# Editing a nanobody against a HicA family toxin

The target is a bacterial HicA family toxin from a type II toxin-antitoxin system.

Target sequence: MPPKIRQLVADLRKAGFDNTGRGKGSHRQYEHRASGTVATICGHDGDDAKPYLVKHVREKIEEAKSKGA

Starting nanobody, numbered sequentially along the chain: EVQLVESGGGVVQPGRSLRLSCAASGFTLSDYFMHWVRQAPGKGLEWIGNISRGGYTNYNPSLKSLVTISRDDSTNTLYLQMNSLRAEDTAIYYCARGKDKDHPSRDPRYFDSWGKGTLVTVSS

Here is the predicted structure of the unmutated complex.
Amino acid sequence: MPPKIRQLVADLRKAGFDNTGRGKGSHRQYEHRASGTVATICGHDGDDAKPYLVKHVREKIEEAKSKGA
Amino acid sequence: EVQLVESGGGVVQPGRSLRLSCAASGFTLSDYFMHWVRQAPGKGLEWIGNISRGGYTNYNPSLKSLVTISRDDSTNTLYLQMNSLRAEDTAIYYCARGKDKDHPSRDPRYFDSWGKGTLVTVSS
């Protein structure tokens, strides 16, 4: 069962990312302040996340961990 | 009770700087996108900029070089620094709270709490 977009947002927030307000439309930009790593979410919170987006979020969280503490 | 109170307005000469304050009560500023908006006489609302929950700032491109938004979490106070003021900057300045914590909008229709505003008059 694919995660919802809201779950990916929650995962980003738990990892120290915050919404910067720079996104347009359904695109939301999240930044991990210590590392400068940026992840972009598209879609509505109630939508199922597509596999590419799940992978994108996981990779960005790992990137942020490897660059900052 | 959510409350926003702007202060620091007044009459200033062209070319001067002015810092406006917005004291918030009933909520924590850093939980929301917080906005500054102004309304010049006879004009509609003009979005100036905002500050994100994490402190990231965004500005109206036409005003970016003239303004700086900051926040003091220890005093729950939002600030607007304005430099090189001109007569066209005469307006009522409002602080406002964005309704949605995760879907920020620059459209004032989506701000759920407003201050009463503070008047800035730029005149020689």

Every structure and outcome here is computed, and none is measured.

## Trial 1

F33N, Y56W and D102K come together. The binder's Phe33 rests on target Asn19, Thr20 and Gly21, and its Tyr56 on Thr20. Its Asp102 forms a salt bridge with target Arg13 and hydrogen bonds with Asn19 and Tyr30. Is predicted binding better, worse or the same?

Result: Worse, so the starting design stays. The variant cannot be placed reliably. Reversing a charge beside Arg13 may hurt, but no edit is isolated.

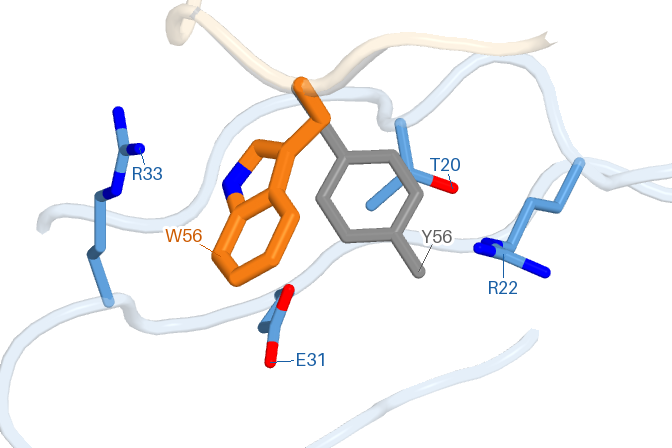
Y56W on the earlier pose, with the old side chain gray, the new one orange, and target Thr20, Arg22, Glu31 and Arg33 blue. Throughout, dashed lines are the polar contacts of just the one model drawn; only those that persist from model to model count as bonds in the text.

## Trial 2

G55W enlarges the binder's Gly55 in CDR2, which only grazes target Arg33. Is the variant likely to gain or lose affinity?

Result: Likely neither; predicted affinity roughly holds, and the edit is dropped. Tryptophan lies against Arg33, but binder Ser52 loses contact with target Thr20, perhaps cancelling the benefit.

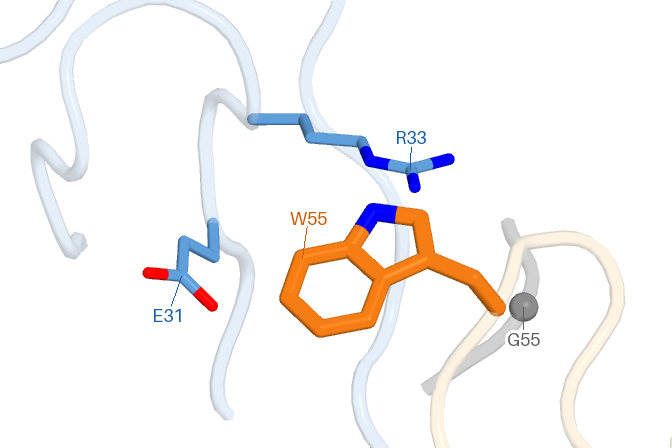
G55W with target Glu31 and Arg33.

## Trial 3

F33Y, H103Y and R106Y introduce tyrosines. The binder's Phe33 covers target Asn19 to Gly21, its His103 lies against and hydrogen-bonds to target Arg28, and its Arg106 brushes Gly21. What happens to complex formation?

Result: It is predicted to be disfavoured, and the edits are discarded. No dependable pose emerges to show which tyrosine is responsible.

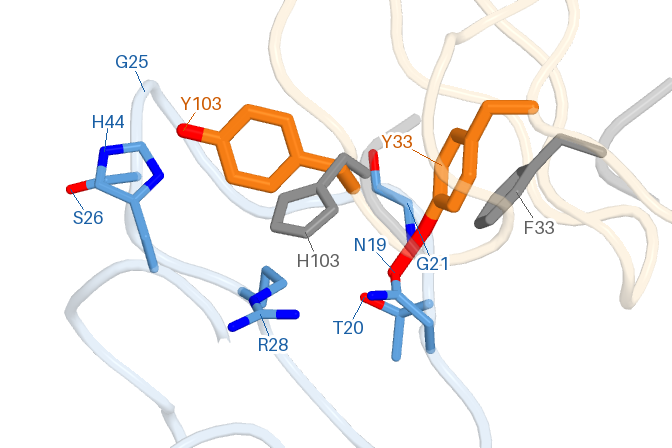
F33Y and H103Y with target Asn19, Thr20, Gly21 and Arg28.

## Trial 4

D102I, P104A and R106E alter CDR3. The binder's Asp102 bonds with target Arg13, Asn19 and Tyr30, its Pro104 rests on Asn19, and its Arg106 skims Gly21. Do the edits compromise binding?

Result: Yes, predicted binding suffers, and the starting design stays. Losing aspartate's polar bonds could contribute, but the pose is uncertain and the edits cannot be separated.

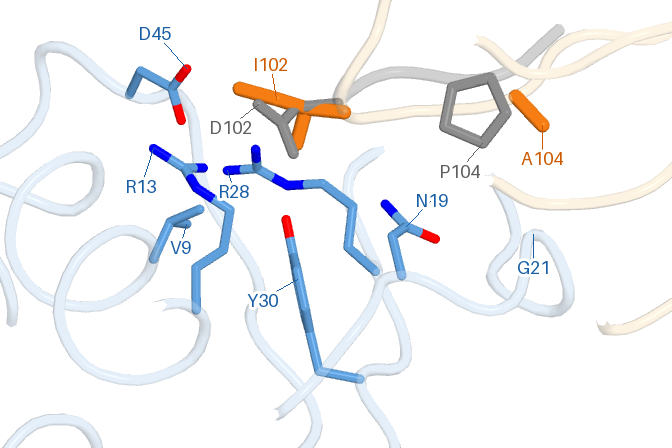
D102I and P104A on the earlier pose, with target Arg13, Asn19, Arg28 and Tyr30.

## Trial 5

R53V replaces the binder's Arg53 in CDR2, which sits near the likewise positive target Arg13. Does this give the target a stronger partner?

Result: Yes, a stronger partner is predicted, and R53V is carried forward. Valine hardly reaches target Asp18, so relief of charge repulsion is the likely reason. Binder His103 gains a hydrogen bond to target Asp45, and binder Arg106 one to the target's Gly21 backbone. Binder Lys101 now lies near Arg13.

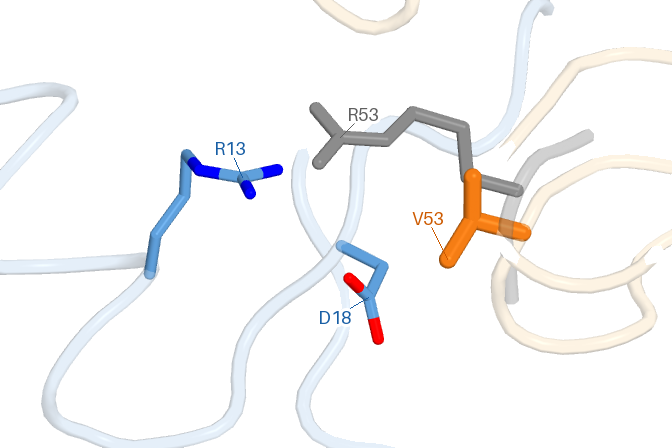
R53V with target Arg13 and Asp18.

## Trial 6

K101W exchanges the binder's Lys101, the CDR3 positive charge near target Arg13, for tryptophan. Does the variant retain, exceed or fall short of the binding of the best design so far?

Result: It is predicted to exceed it, and K101W joins R53V. Tryptophan spreads over target Val9, Arg13, Asp18, Asn19 and Tyr30, while binder Asp102 switches its salt bridge from target Arg13 to Arg28. Both the new packing and the removal of repulsion may help.

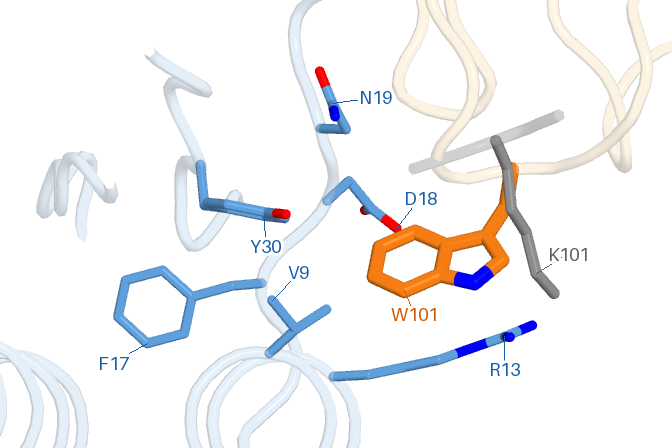
K101W with target Val9, Arg13, Asp18, Asn19 and Tyr30.

## Trial 7

P104F puts an aromatic ring in place of the binder's Pro104, which leans on target Asn19. Is predicted binding better, worse or the same?

Result: About the same, so proline stays. Phenylalanine reaches target Gly21, Gly23 and Arg28, but binder Ser52, Tyr56 and Trp101 lose their packing against target Thr20, Arg22 and Asp18, respectively. The gains and losses plausibly balance.

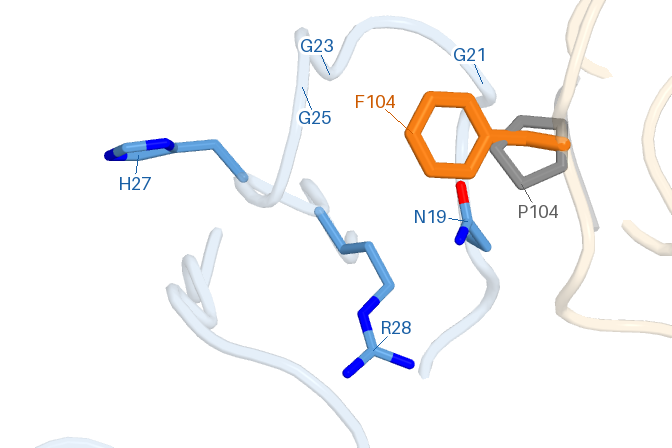
P104F with target Asn19, Gly21, Gly23 and Arg28.

## Trial 8

N58R, D102T and P104L are combined. The binder's Asn58 hydrogen-bonds to the target's Thr20 backbone and touches Gly21. Its Asp102 bonds with target Asn19, Arg28 and Tyr30, and its Pro104 meets Asn19. Is affinity likely to rise or fall?

Result: It is predicted to fall sharply, and none of the edits is kept. The variant has no trustworthy pose. Disrupted polar bonds are a possible cause, though no single edit can be blamed.

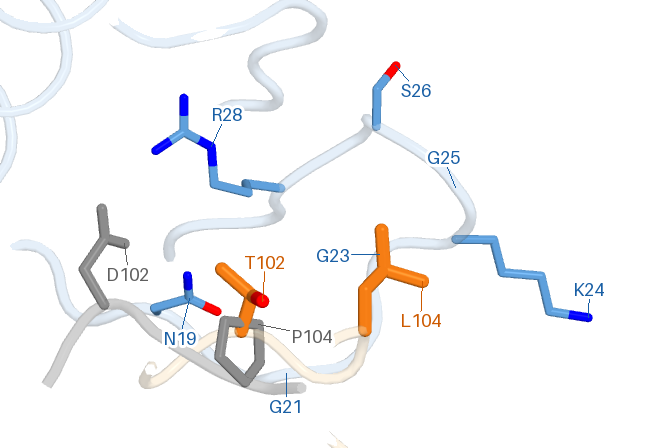
D102T and P104L on the earlier pose, with target Asn19, Gly21 and Arg28.

## Trial 9

W101D substitutes a small acid for the binder's Trp101, which covers target Val9, Arg13, Asp18, Asn19 and Tyr30. How does complex formation respond?

Result: It is predicted to be strongly disfavoured, so the edit is dropped. Aspartate gains a salt bridge to Arg13 and a backbone hydrogen bond to Asn19, but gives up Val9, Asp18 and Tyr30. The bridge may not repay the cost of stripping water from an acid placed next to the binder's own Asp102.

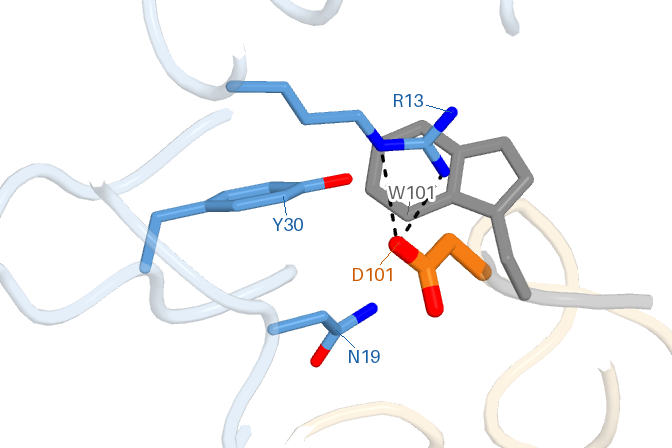
W101D with target Arg13, Asn19 and Tyr30, the old binder overlaid on the new pose.

## Trial 10

Y56R changes the binder's Tyr56 in CDR2, which now lies against target Thr20, Arg22 and Glu31 and hydrogen-bonds to that glutamate. Does the edit compromise binding?

Result: Yes, predicted binding is severely compromised, and the edit is discarded. Repulsion from Arg22 could outweigh any attraction to Glu31, but without a reliable pose this is conjecture.

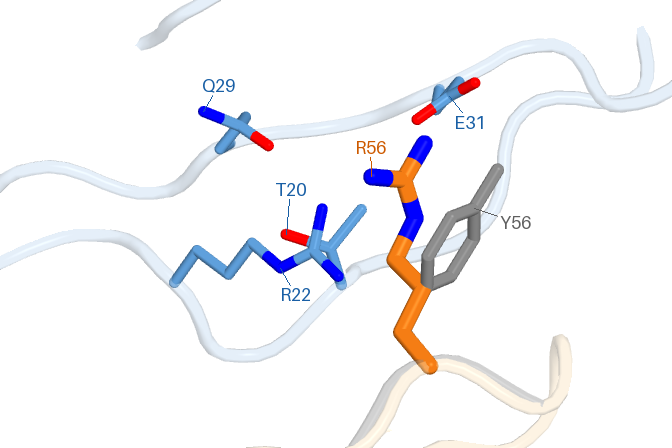
Y56R on the earlier pose, with target Thr20, Arg22, Gln29 and Glu31.

## Trial 11

F33S shrinks the binder's Phe33 in CDR1, whose ring lies across target Asn19, Thr20 and Gly21. Does the target get a stronger partner than the best design so far?

Result: No, a much weaker one is predicted, so phenylalanine stays. The variant's placement is uncertain. Small, polar serine probably cannot replace the broad surface that the ring offers this loop.

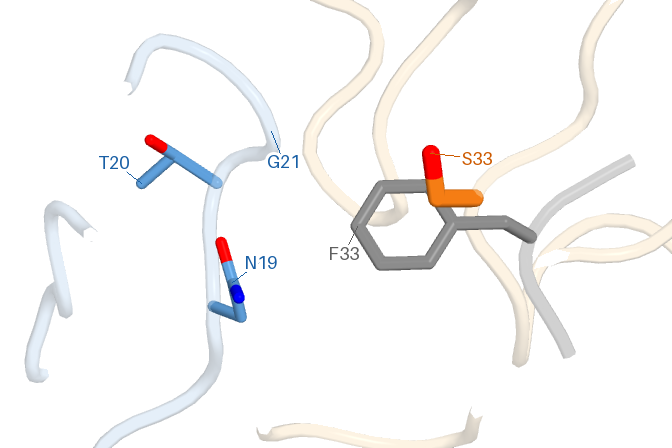
F33S with target Asn19, Thr20 and Gly21.

## Trial 12

Y56A, W101P and R106Q arrive together. The binder's Tyr56 contacts target Thr20, Arg22 and Glu31, its Trp101 covers the patch around target Arg13, and its Arg106 hydrogen-bonds to the target's Gly21 backbone. Does binding match, exceed or fall short of that of the best design so far?

Result: It is predicted to exceed it, and all three edits are carried forward. Ala56 keeps only Thr20, Pro101 just grazes target Arg13 and Asn19, and Gln106 makes no lasting contact. However, binder Asn58 and the backbone of binder Thr57 gain hydrogen bonds to target Arg22. Binder Val53 settles against target Asp18, and binder Asp102 pairs with Arg13 again.

Alanine may make room for Arg22, and proline may stiffen CDR3. The contacts explain the gain only partly, and no edit can take individual credit.

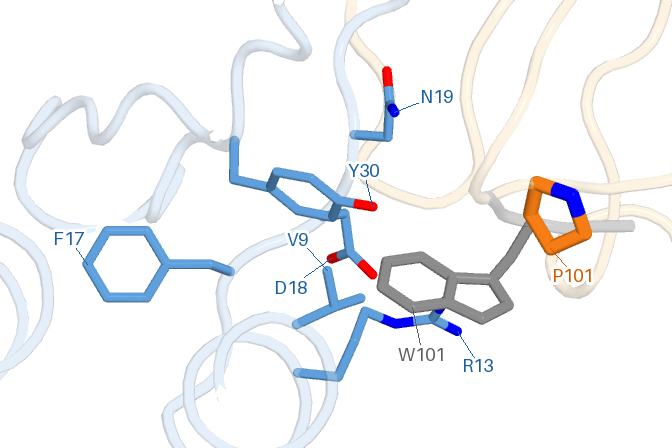
W101P with target Val9, Arg13, Asp18, Asn19 and Tyr30.

## Trial 13

P104Q replaces the binder's Pro104, now resting on target Asn19 and Gly21. Is predicted binding better, worse or unchanged?

Result: Far worse, so proline stays. No convincing pose is found. Flexible, polar glutamine may be a poor substitute for a nonpolar ring against this loop.

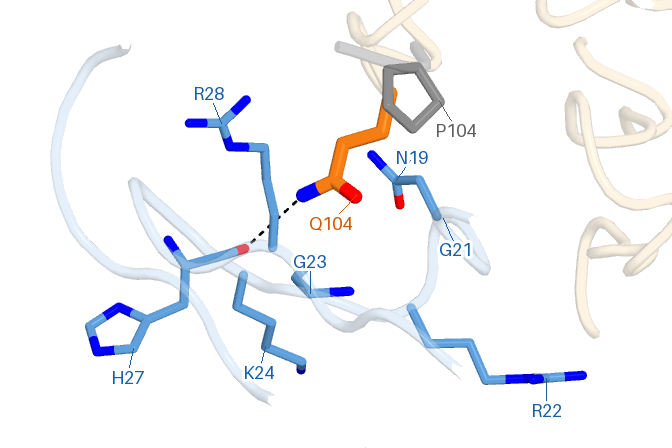
P104Q with target Asn19, Gly21, Arg22 and Arg28.

## Trial 14

S52Q lengthens the binder's Ser52 in CDR2, which sits against target Thr20. Should the variant gain or lose affinity?

Result: It is expected to lose a great deal, and serine stays. The bound arrangement is unclear, but glutamine may be too large for the space beside Thr20.

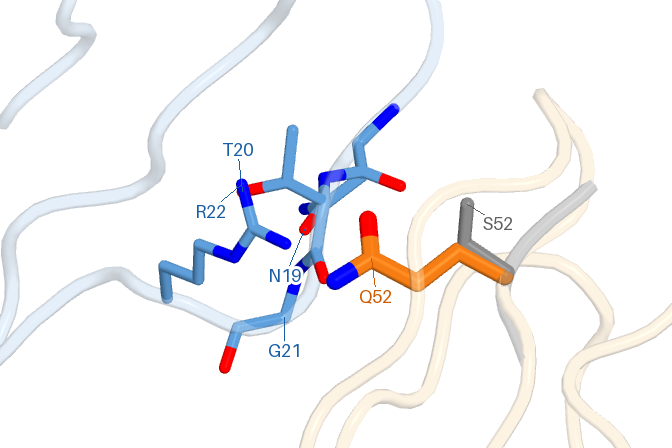
S52Q on the earlier pose, with target Asn19, Thr20, Gly21 and Arg22.

## Trial 15

N58R alone replaces the binder's Asn58, which hydrogen-bonds to the target's Thr20 backbone and Arg22. What is the effect on complex formation?

Result: It is predicted to be strongly disfavoured, so asparagine stays. The new contacts cannot be established. Arginine probably disrupts the short-range hydrogen bonds while bringing a like charge toward Arg22.

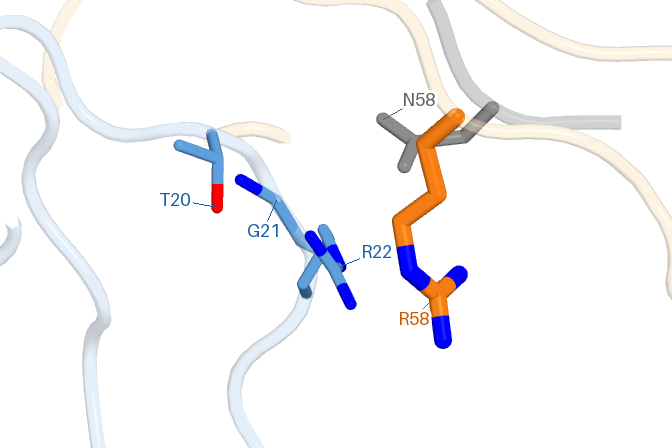
N58R with target Thr20, Gly21 and Arg22.

## Trial 16

P104N puts a short amide in place of the binder's Pro104, which touches target Asn19 and Gly21. Does it compromise binding relative to the best design so far?

Result: Yes, predicted binding drops steeply, and proline stays. Asparagine touches Gly21 and hydrogen-bonds to its backbone, but leaves Asn19. Binder Asn58 and His103 also lose their hydrogen bonds to target Arg22 and Asp45, respectively. The new bond apparently cannot offset these losses.

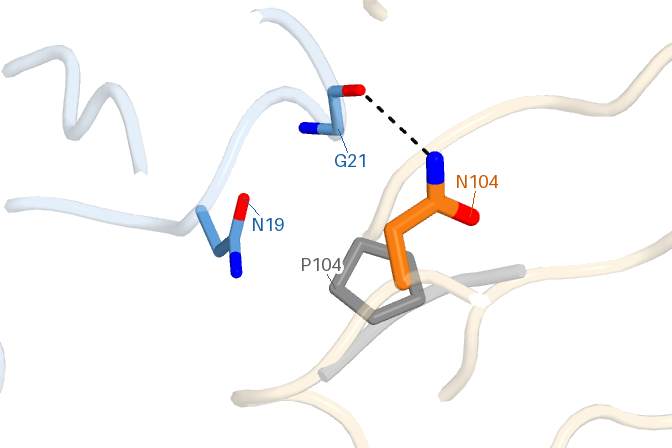
P104N with target Asn19 and Gly21.

## What this target wants from a binder

The best design overall comes from trial 12 and carries R53V, Y56A, K101P and R106Q. It is predicted to bind far better than the start, with moderate confidence in its interface.

Final sequence: EVQLVESGGGVVQPGRSLRLSCAASGFTLSDYFMHWVRQAPGKGLEWIGNISVGGATNYNPSLKSLVTISRDDSTNTLYLQMNSLRAEDTAIYYCARGKDPDHPSQDPRYFDSWGKGTLVTVSS

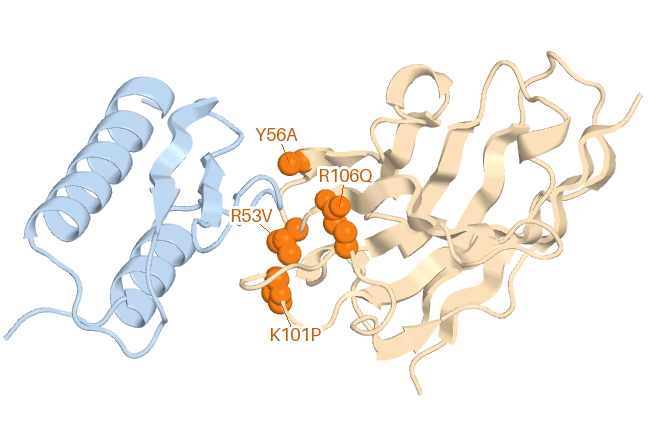
The final complex, with the target pale blue, the binder pale orange and side chains that differ from the start as orange spheres.

The predictions favor a close fit around the target loop from Asn19 to Arg22. On the binder, that means phenylalanine at 33, a small residue such as serine at 52, hydrogen-bonding asparagine at 58, and a nonpolar ring at 104, where proline and phenylalanine fare alike. Binder Asp102 and His103 supply polar bonds to target Arg13, Arg28, Tyr30 and Asp45, although neither is edited alone.

Uncharged side chains are favored at binder positions 53, 56 and 101, and they need not be large: valine, alanine and proline work together alongside Gln106. The predictions argue against positive charges near target Arg13 or Arg22 and, on the binder, against aspartate at 101, serine at 33, glutamine at 52 and polar amides at 104.